The target is a DUF3107 domain-containing protein from Actinomycetes.

Target sequence: MEIRIGIQHSPREIVIESEEKADALLERLSGAIADGTPVSLVDDKGRTVLIPGEKVAYAEVSTEEPRRVGFLG

Starting nanobody binder: EVQLVESGGGLVQPGGSLTLSCAASGFTSPIKFMAWYRQAPGKKRELVAGVILDRIIAYMDSVKGRFTISRDNAKNSVYLQMNSLRAEDTAVYYCAAGYGIDEEDLYWGQGTLVTVSS

Co-folded model of the target and the binder:
């Protein structure tokens, strides 16, 4: 899952490849932005990036499709 | 009373484009989440794209780069520009909106059918 985060007052965009489930990530990220609290994201190399919710200008998340289970419908 | 009114569905050939529109009314507080879901026959309803707090945009992987969600807060409206349509995009598309992102707490439109067929 790819996450792109724009930081207020910065031309820098943070790009993270995460193994987190999309619904869990969206809940954590939206809560941090709403409350102005930090959110911790772990990239695909195991590095932790701490982002102050009050500094987030935008974020774009690409979510995986739900896996189809059962071939009968 | 909360109402969501969708428009823009129809029949289109593969590779074609459609724009879905949804206008929300009746909300008494700012809308946190506006989104498009879709449901194909025999499948679960799935999130296609969503906007949270006007800052977070989420896309299903299979539509990224082809679909664009946008929101007009002055009109409480959300749009889905669908380009490079494929047969697998055939579904009923539902507008959803709420004060939270949990699917069970959302308000729903009636749905608009999109059919991609050669």
């Amino acid at each position: 899952m790819e996450i792109r985060i724009g930081i207020q007052h910065s031309p820098r965009e943070i790009v993270i490849e995460s193994e987190e489930k999309a619904d869990a990530l969206l809940e954590r990220l939206s809560g941090a932005i709403a409350d102005g609290t930090p959110v911790s994201l772990v990239d695909d190399k195991g590095r932790t990036v701490l982002i102050p919710g009050e500094k987030v200008a935008y974020a774009e998340v690409s979510t995986e499709e739900p896996r189809r289970v059962g071939f009968l419908g | 009373e909360v109402q969501l009114v969708e428009s823009g569905g129809g029949l289109v050939q593969p590779g074609g484009s459609l724009t879905l529109s949804c206008a929300a009314s009746g909300f008494t507080s700012p809308i946190k989440f506006m989104a498009w879901y879709r449901q194909a026959p025999g499948k679960k309803r799935e999130l296609v794209a969503g906007v949270i707090l006007d800052r977070i945009i989420a896309y299903m992987d299979s539509v990224k780069g082809r679909f664009t969600i946008s929101r007009d807060n002055a009109k409480n409206s959300v749009y889905l520009q669908m380009n490079s349509l494929r047969a697998e995009d055939t579904a009923v598309y539902y507008c959803a909106a709420g004060y939270g992102i949990d699917e069970e707490d959302l308000y729903w439109g009636q749905g608009t059918l999109v059919t991609v067929s050669s």

Every structure here is computed, and every effect on binding is estimated from those models rather than measured.

## Round 1: R55I+A58V

In the binder's CDR2, R55 lies against target I33 and hydrogen-bonds to the backbone of target V56 and A59, while A58 grazes target L26 and V61. What does R55I+A58V do?

The variant is a far better predicted binder and becomes the reference, the design on which edits are made. I55 loses the V56 bond, keeps the other contacts and adds target Y58, while V58 rests firmly on L26 and V61. Fuller hydrophobic packing probably helps, though neither edit can be credited alone.

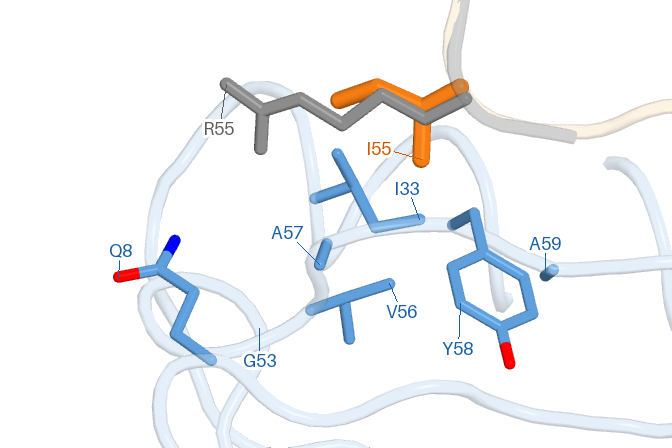
R55I is shown near target I33, V56, Y58 and A59, with the old side chain gray, the new one orange and target residues blue. In every panel, a dashed line is a polar contact in that particular model; the discussion ignores those that don't recur across predictions.

## Round 2: I101Y

I101, in CDR3, leans on the target helix at L26 and E27. How does the aromatic replacement I101Y fare?

It ranks worse, so I101 stays. Y101 only skims target E27 and S30, and although binder D102 no longer sits near the like-charged E27, the lost packing on L26 seems to matter more.

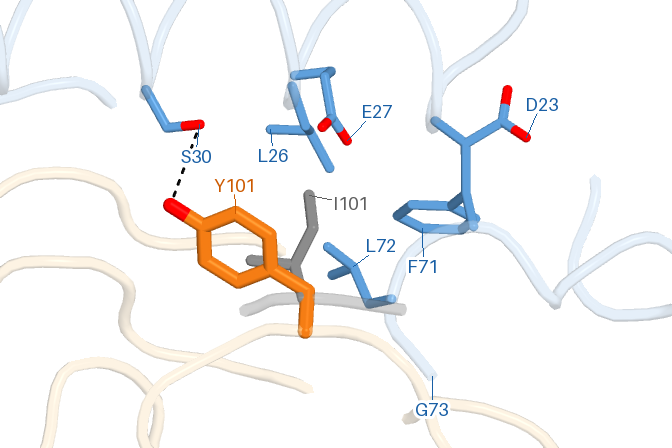
I101Y is shown with target D23, L26, E27 and S30.

## Round 3: L53R

CDR2 residue L53 covers target S30, I33 and A34. What follows when L53R puts a charge there?

Predicted binding is greatly reduced, and the edit is dropped. R53 hydrogen-bonds to S30 and still meets A34, but it loses I33 and the binder shifts position. A polar bond is apparently a poor exchange for leucine's fit on this largely nonpolar patch.

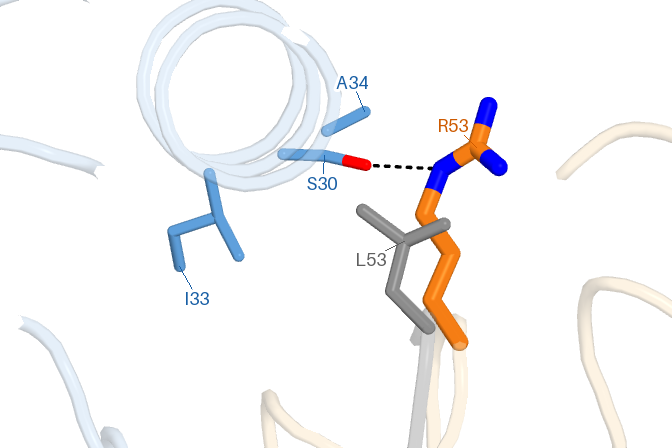
L53R appears beside target S30, I33 and A34.

## Round 4: K32I

K32, in CDR1, makes only glancing contact with target E27 and S30. Does K32I matter?

It is predicted to be strongly deleterious, and K32 is retained. The variant cannot be placed reliably on the target. Lysine may complement the acidic E27 or support the binder's loop shape, but its sparse contacts do not explain so large an effect.

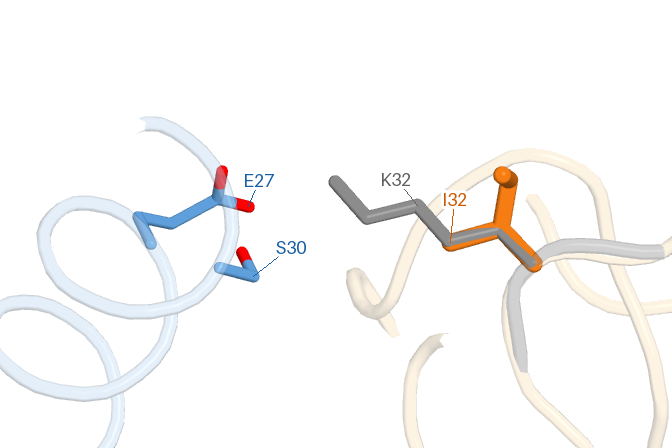
K32I is laid onto the reference pose near target E27 and S30.

## Round 5: Y59I

Y59 of CDR2 rests on target E60 and pairs its backbone with target V61 and T63. What is the effect of Y59I?

This variant outperforms the reference in silico and replaces it. I59 preserves those contacts and also reaches target S62. Beta-branched residues favor extended backbones, so isoleucine may suit this pairing with the target's strand.

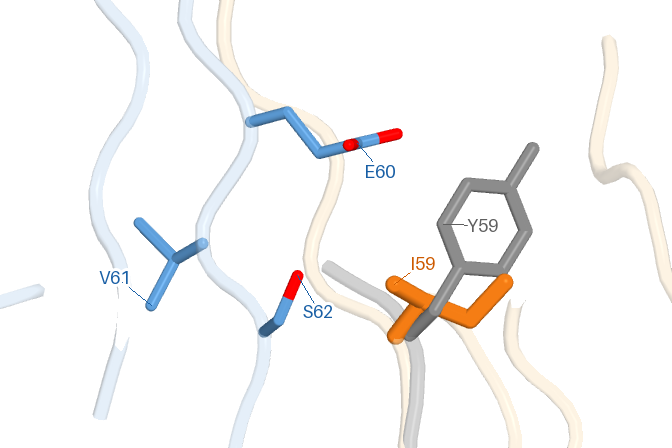
Y59I is drawn with target E60, V61 and S62.

## Round 6: K32A+I57T

Binder K32 brushes target S30, and I57 in CDR2 forms backbone hydrogen bonds with target A59 and V61. Where does K32A+I57T rank?

It ranks far worse and is set aside. No dependable model of the complex emerges. Round 4 casts suspicion on the loss of lysine, but this pair cannot separate the two edits.

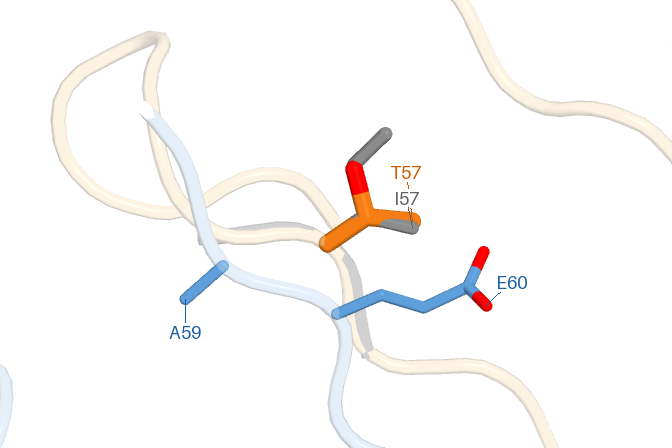
I57T is overlaid on the reference pose by target A59 and E60.

## Round 7: G100T

G100, in CDR3, has no consistent contact with the target. What happens when G100T gives it a side chain?

Predicted binding is essentially unchanged, and the reference keeps glycine. T100 finds no steady partner either, which probably explains the tolerance.

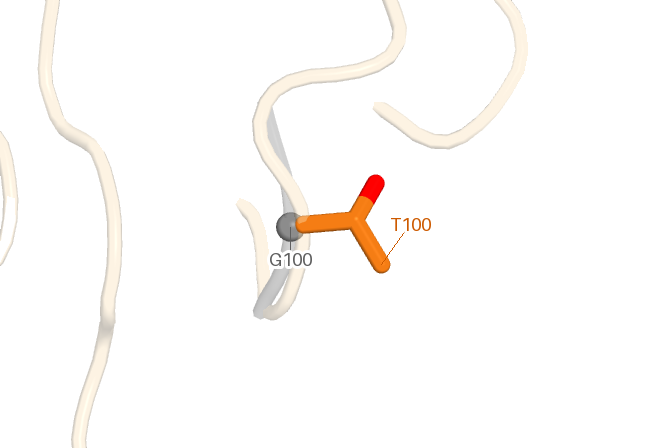
G100T is shown with no target residue close enough to draw.

## Round 8: L53Y+I59S

Binder L53 sits on target S30, I33 and A34, and binder I59 on target E60 and S62. How does L53Y+I59S compare?

It is a poorer predicted binder, and neither edit is kept. Y53 misses I33, while S59 holds its backbone bonds but gives up its side-chain packing. Either loss could account for the decline.

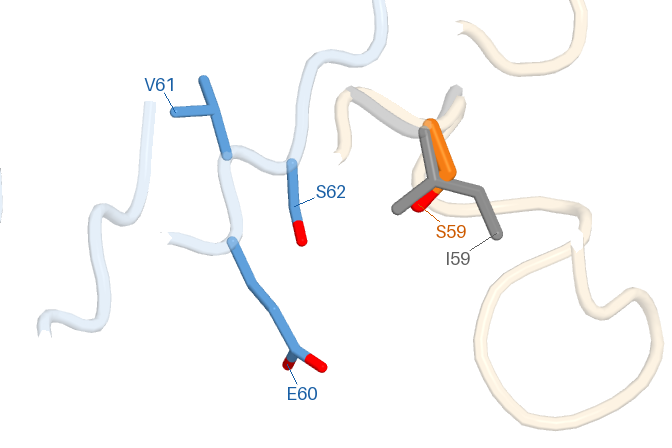
I59S appears with target E60, V61 and S62.

## Round 9: K32R+I56R

Binder K32 lightly touches target S30, while I56 of CDR2 nestles among target L29, S30, I33 and A59. What comes of K32R+I56R?

The pair underperforms badly in silico and is discarded. The models settle on no trustworthy arrangement. A long, charged side chain probably fits poorly in the nonpolar groove between helix and strand where I56 sits, although K32R may contribute.

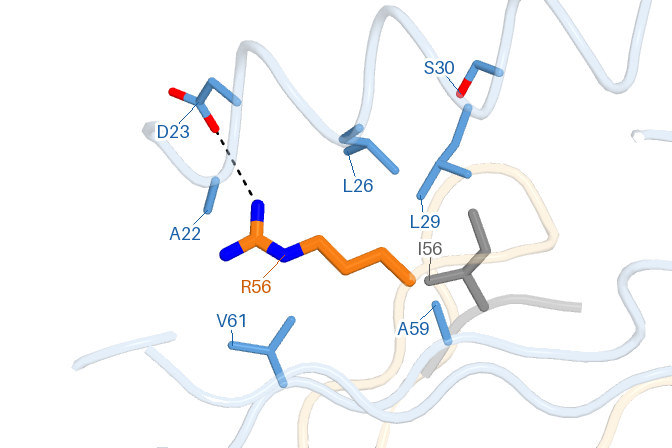
I56R is shown among target L26, L29, S30, A59 and V61.

## Round 10: I57V

Binder I57 holds target A59 and V61 through its backbone. Does trimming one carbon with I57V change anything?

The edit is predicted to be neutral, and I57 remains. V57 makes the same hydrogen bonds, presumably because valine also favors a strand and the bonds do not involve the side chain.

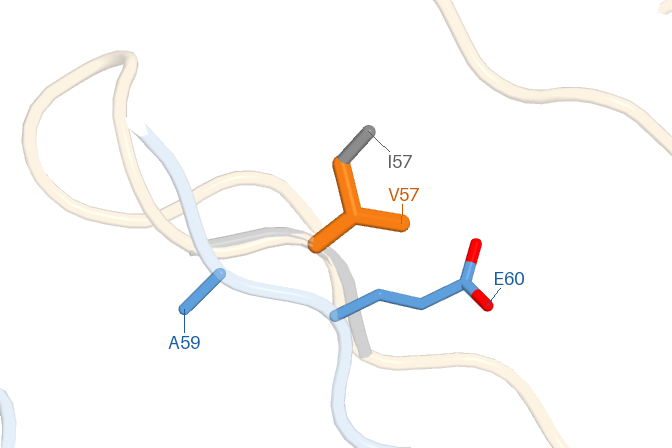
I57V is drawn beside target A59 and E60.

## Round 11: I57D+I59L

Binder I57 and I59 pair with the target backbone at A59, V61 and T63, and I59 also contacts target E60 and S62. What does I57D+I59L do?

Predicted binding falls sharply, so the reference stands. No reliable placement is found. Aspartate is a poor strand former and would lie near the acidic target E60, making it a plausible culprit, but leucine's share is unknown.

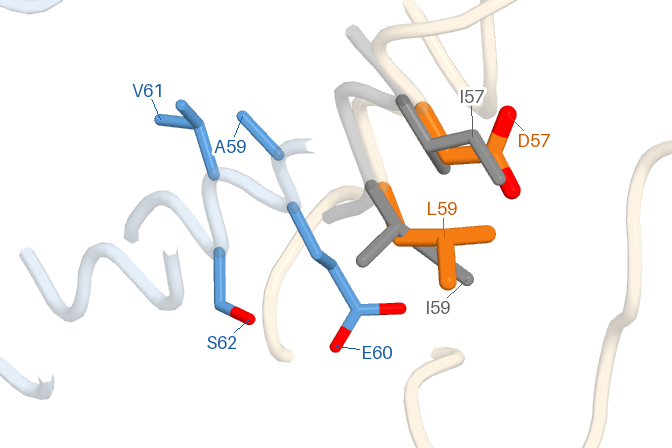
I57D+I59L is laid onto the reference pose along target A59, E60, V61 and S62.

## Round 12: I55T

Binder I55 lies against target I33 and Y58 and bonds to the backbone of target A59. How does the smaller, more polar I55T perform?

It ranks worse and is not adopted. T55 keeps all the same partners, so the contacts alone do not explain the result. Threonine may simply bury less nonpolar surface against these hydrophobic side chains.

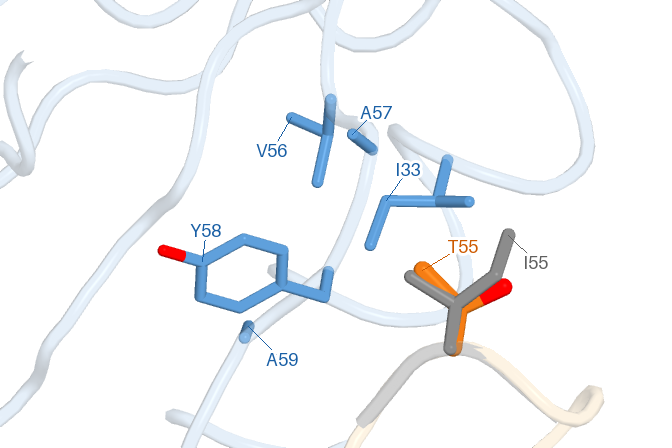
I55T is shown with target I33, Y58 and A59.

## Round 13: K32L

Binder K32 just reaches target S30. What is predicted for K32L?

The variant is a poorer predicted binder, and lysine stays. L32 has no lasting target contact. Losing a positive charge near target E27 may be the cost, and the milder penalty than with K32I hints that shape matters too.

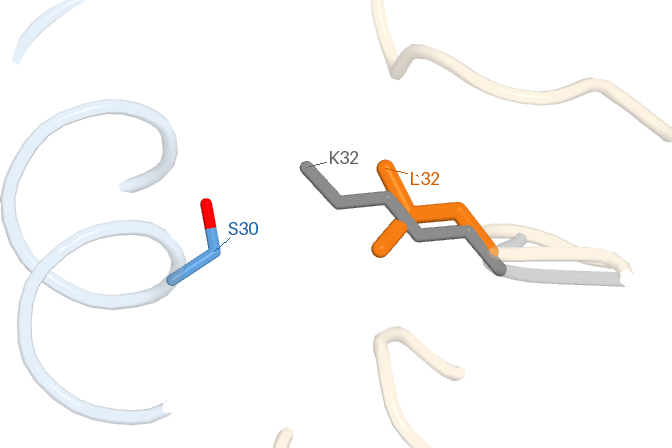
K32L appears near target S30.

## Round 14: D102R

D102, in CDR3, sits close to target E27, which is also negative. What does the charge reversal D102R bring?

Predicted binding is improved, and this variant becomes the reference. R102 makes only faint contact with E27, so the gain more likely reflects relief from repulsion than a firm new interaction.

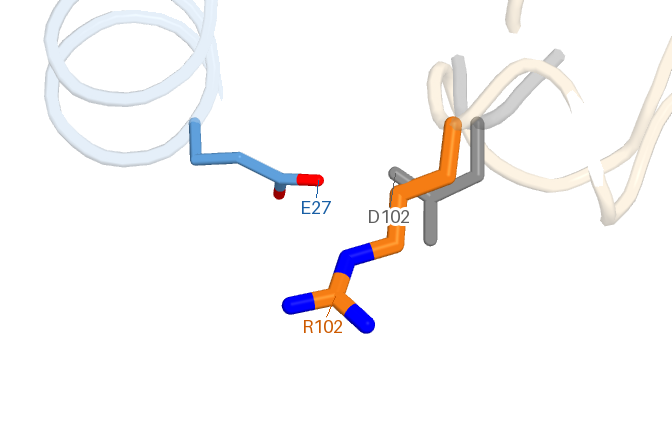
D102R is drawn next to target E27.

## Round 15: I52T+V58T

I52 and V58, both in CDR2, press on target L26. How does I52T+V58T fare?

It underperforms in silico, and both edits are dropped. The threonines merely graze L26, with T52 also skimming target S30 and T58 target V61 and T63. Binder K32 gains a hydrogen bond to S30, but L53 loses target A34 and I55 loses target Y58. Added polarity around L26 seems to loosen the wider hydrophobic patch.

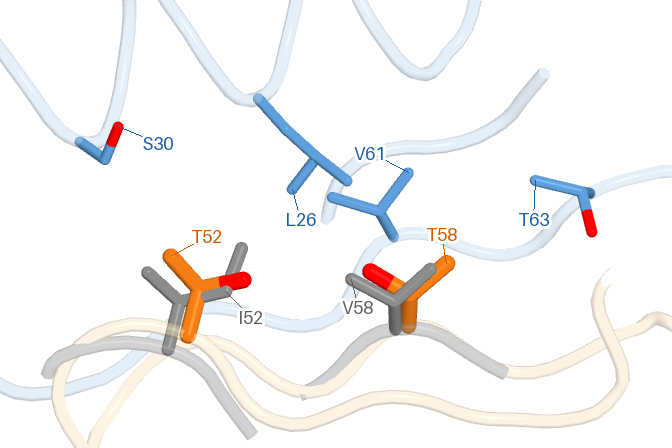
I52T+V58T is shown with target L26, S30, V61 and T63.

## Round 16: I56N

Binder I56 fills the space between target L29, S30, I33 and A59. What happens with I56N, similar in size but polar?

The edit is predicted to be highly deleterious and is rejected. The complex can no longer be modelled with confidence. Burying an amide among mostly nonpolar groups is probably costly, in keeping with the arginine variant of round 9.

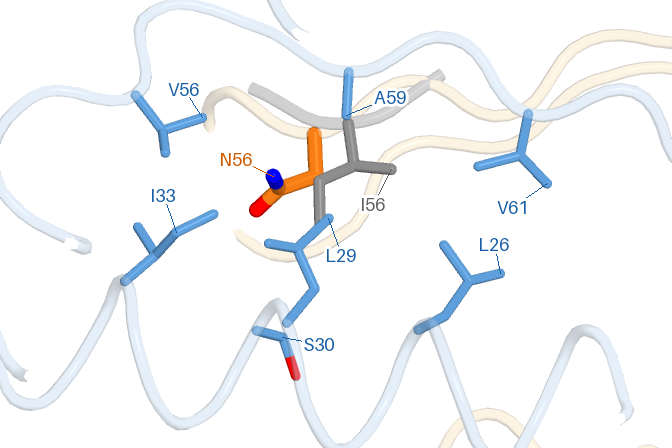
I56N appears among target L29, S30, I33 and A59.

## Round 17: K32L with R102

The reference now carries R102, and its K32 still brushes target S30. How does K32L behave in this setting?

Once more it ranks worse and is left out. L32 again lacks a steady partner, suggesting that the positive charge in CDR3 does not replace whatever lysine provides.

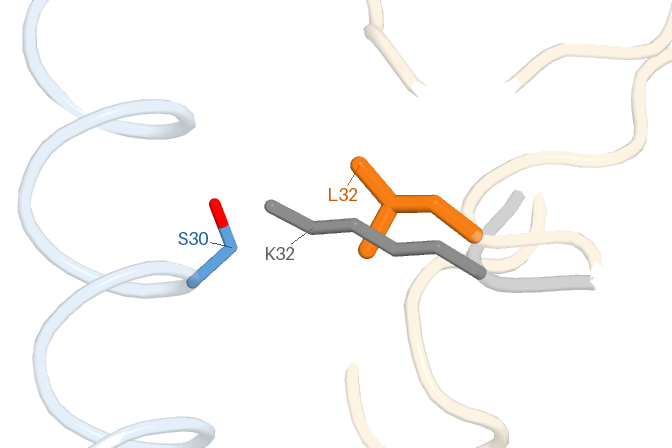
K32L is drawn with target S30.

## Round 18: I57T

Binder I57 pairs with the backbone of target A59 and V61. What does I57T do by itself?

Predicted binding is about the same, and the reference keeps I57. T57, also beta-branched, maintains the pairing, and binder I59 picks up contact with target S62. This points to K32A as the likelier cause of the drop in round 6, although that reference lacked R102.

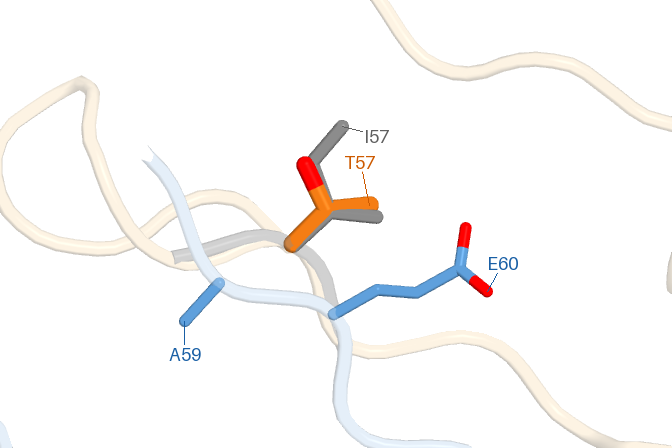
I57T is shown beside target A59 and E60.

## What the predictions favor

The best design carries R55I+A58V+Y59I+D102R. It is a far better predicted binder than the start, with a confidently modelled interface.

Its sequence: EVQLVESGGGLVQPGGSLTLSCAASGFTSPIKFMAWYRQAPGKKRELVAGVILDIIIVIMDSVKGRFTISRDNAKNSVYLQMNSLRAEDTAVYYCAAGYGIREEDLYWGQGTLVTVSS

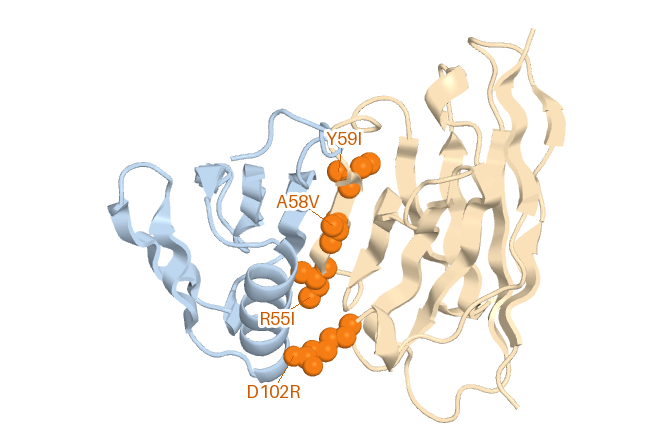
The whole final complex is shown with the target pale blue, the binder pale orange and the side chains that differ from the start as orange spheres.

The predictions favor a CDR2 that pairs with the target's strand while laying aliphatic side chains against its helix. Binder positions 55, 57 and 59, with framework D61, form backbone bonds along target A59, V61 and T63. Position 57 accepts isoleucine, valine or threonine, all beta-branched, and isoleucine does best of those tried at 55 and 59.

Binder I56 occupies the groove by target L29 and I33, L53 and I55 cover I33, and I52, V58 and I101 gather on target L26. Around this hydrophobic core, binder K64, never edited, forms salt bridges with target E2 and E60. Near target E27, the models prefer lysine at binder position 32 and arginine over aspartate at 102.

The predictions argue against polar or charged residues in the core, tyrosine at 101, and replacing K32 despite its slight contact. Tyrosine at 53, aspartate at 57 and serine at 59 also look unfavorable, though each appears only alongside another edit.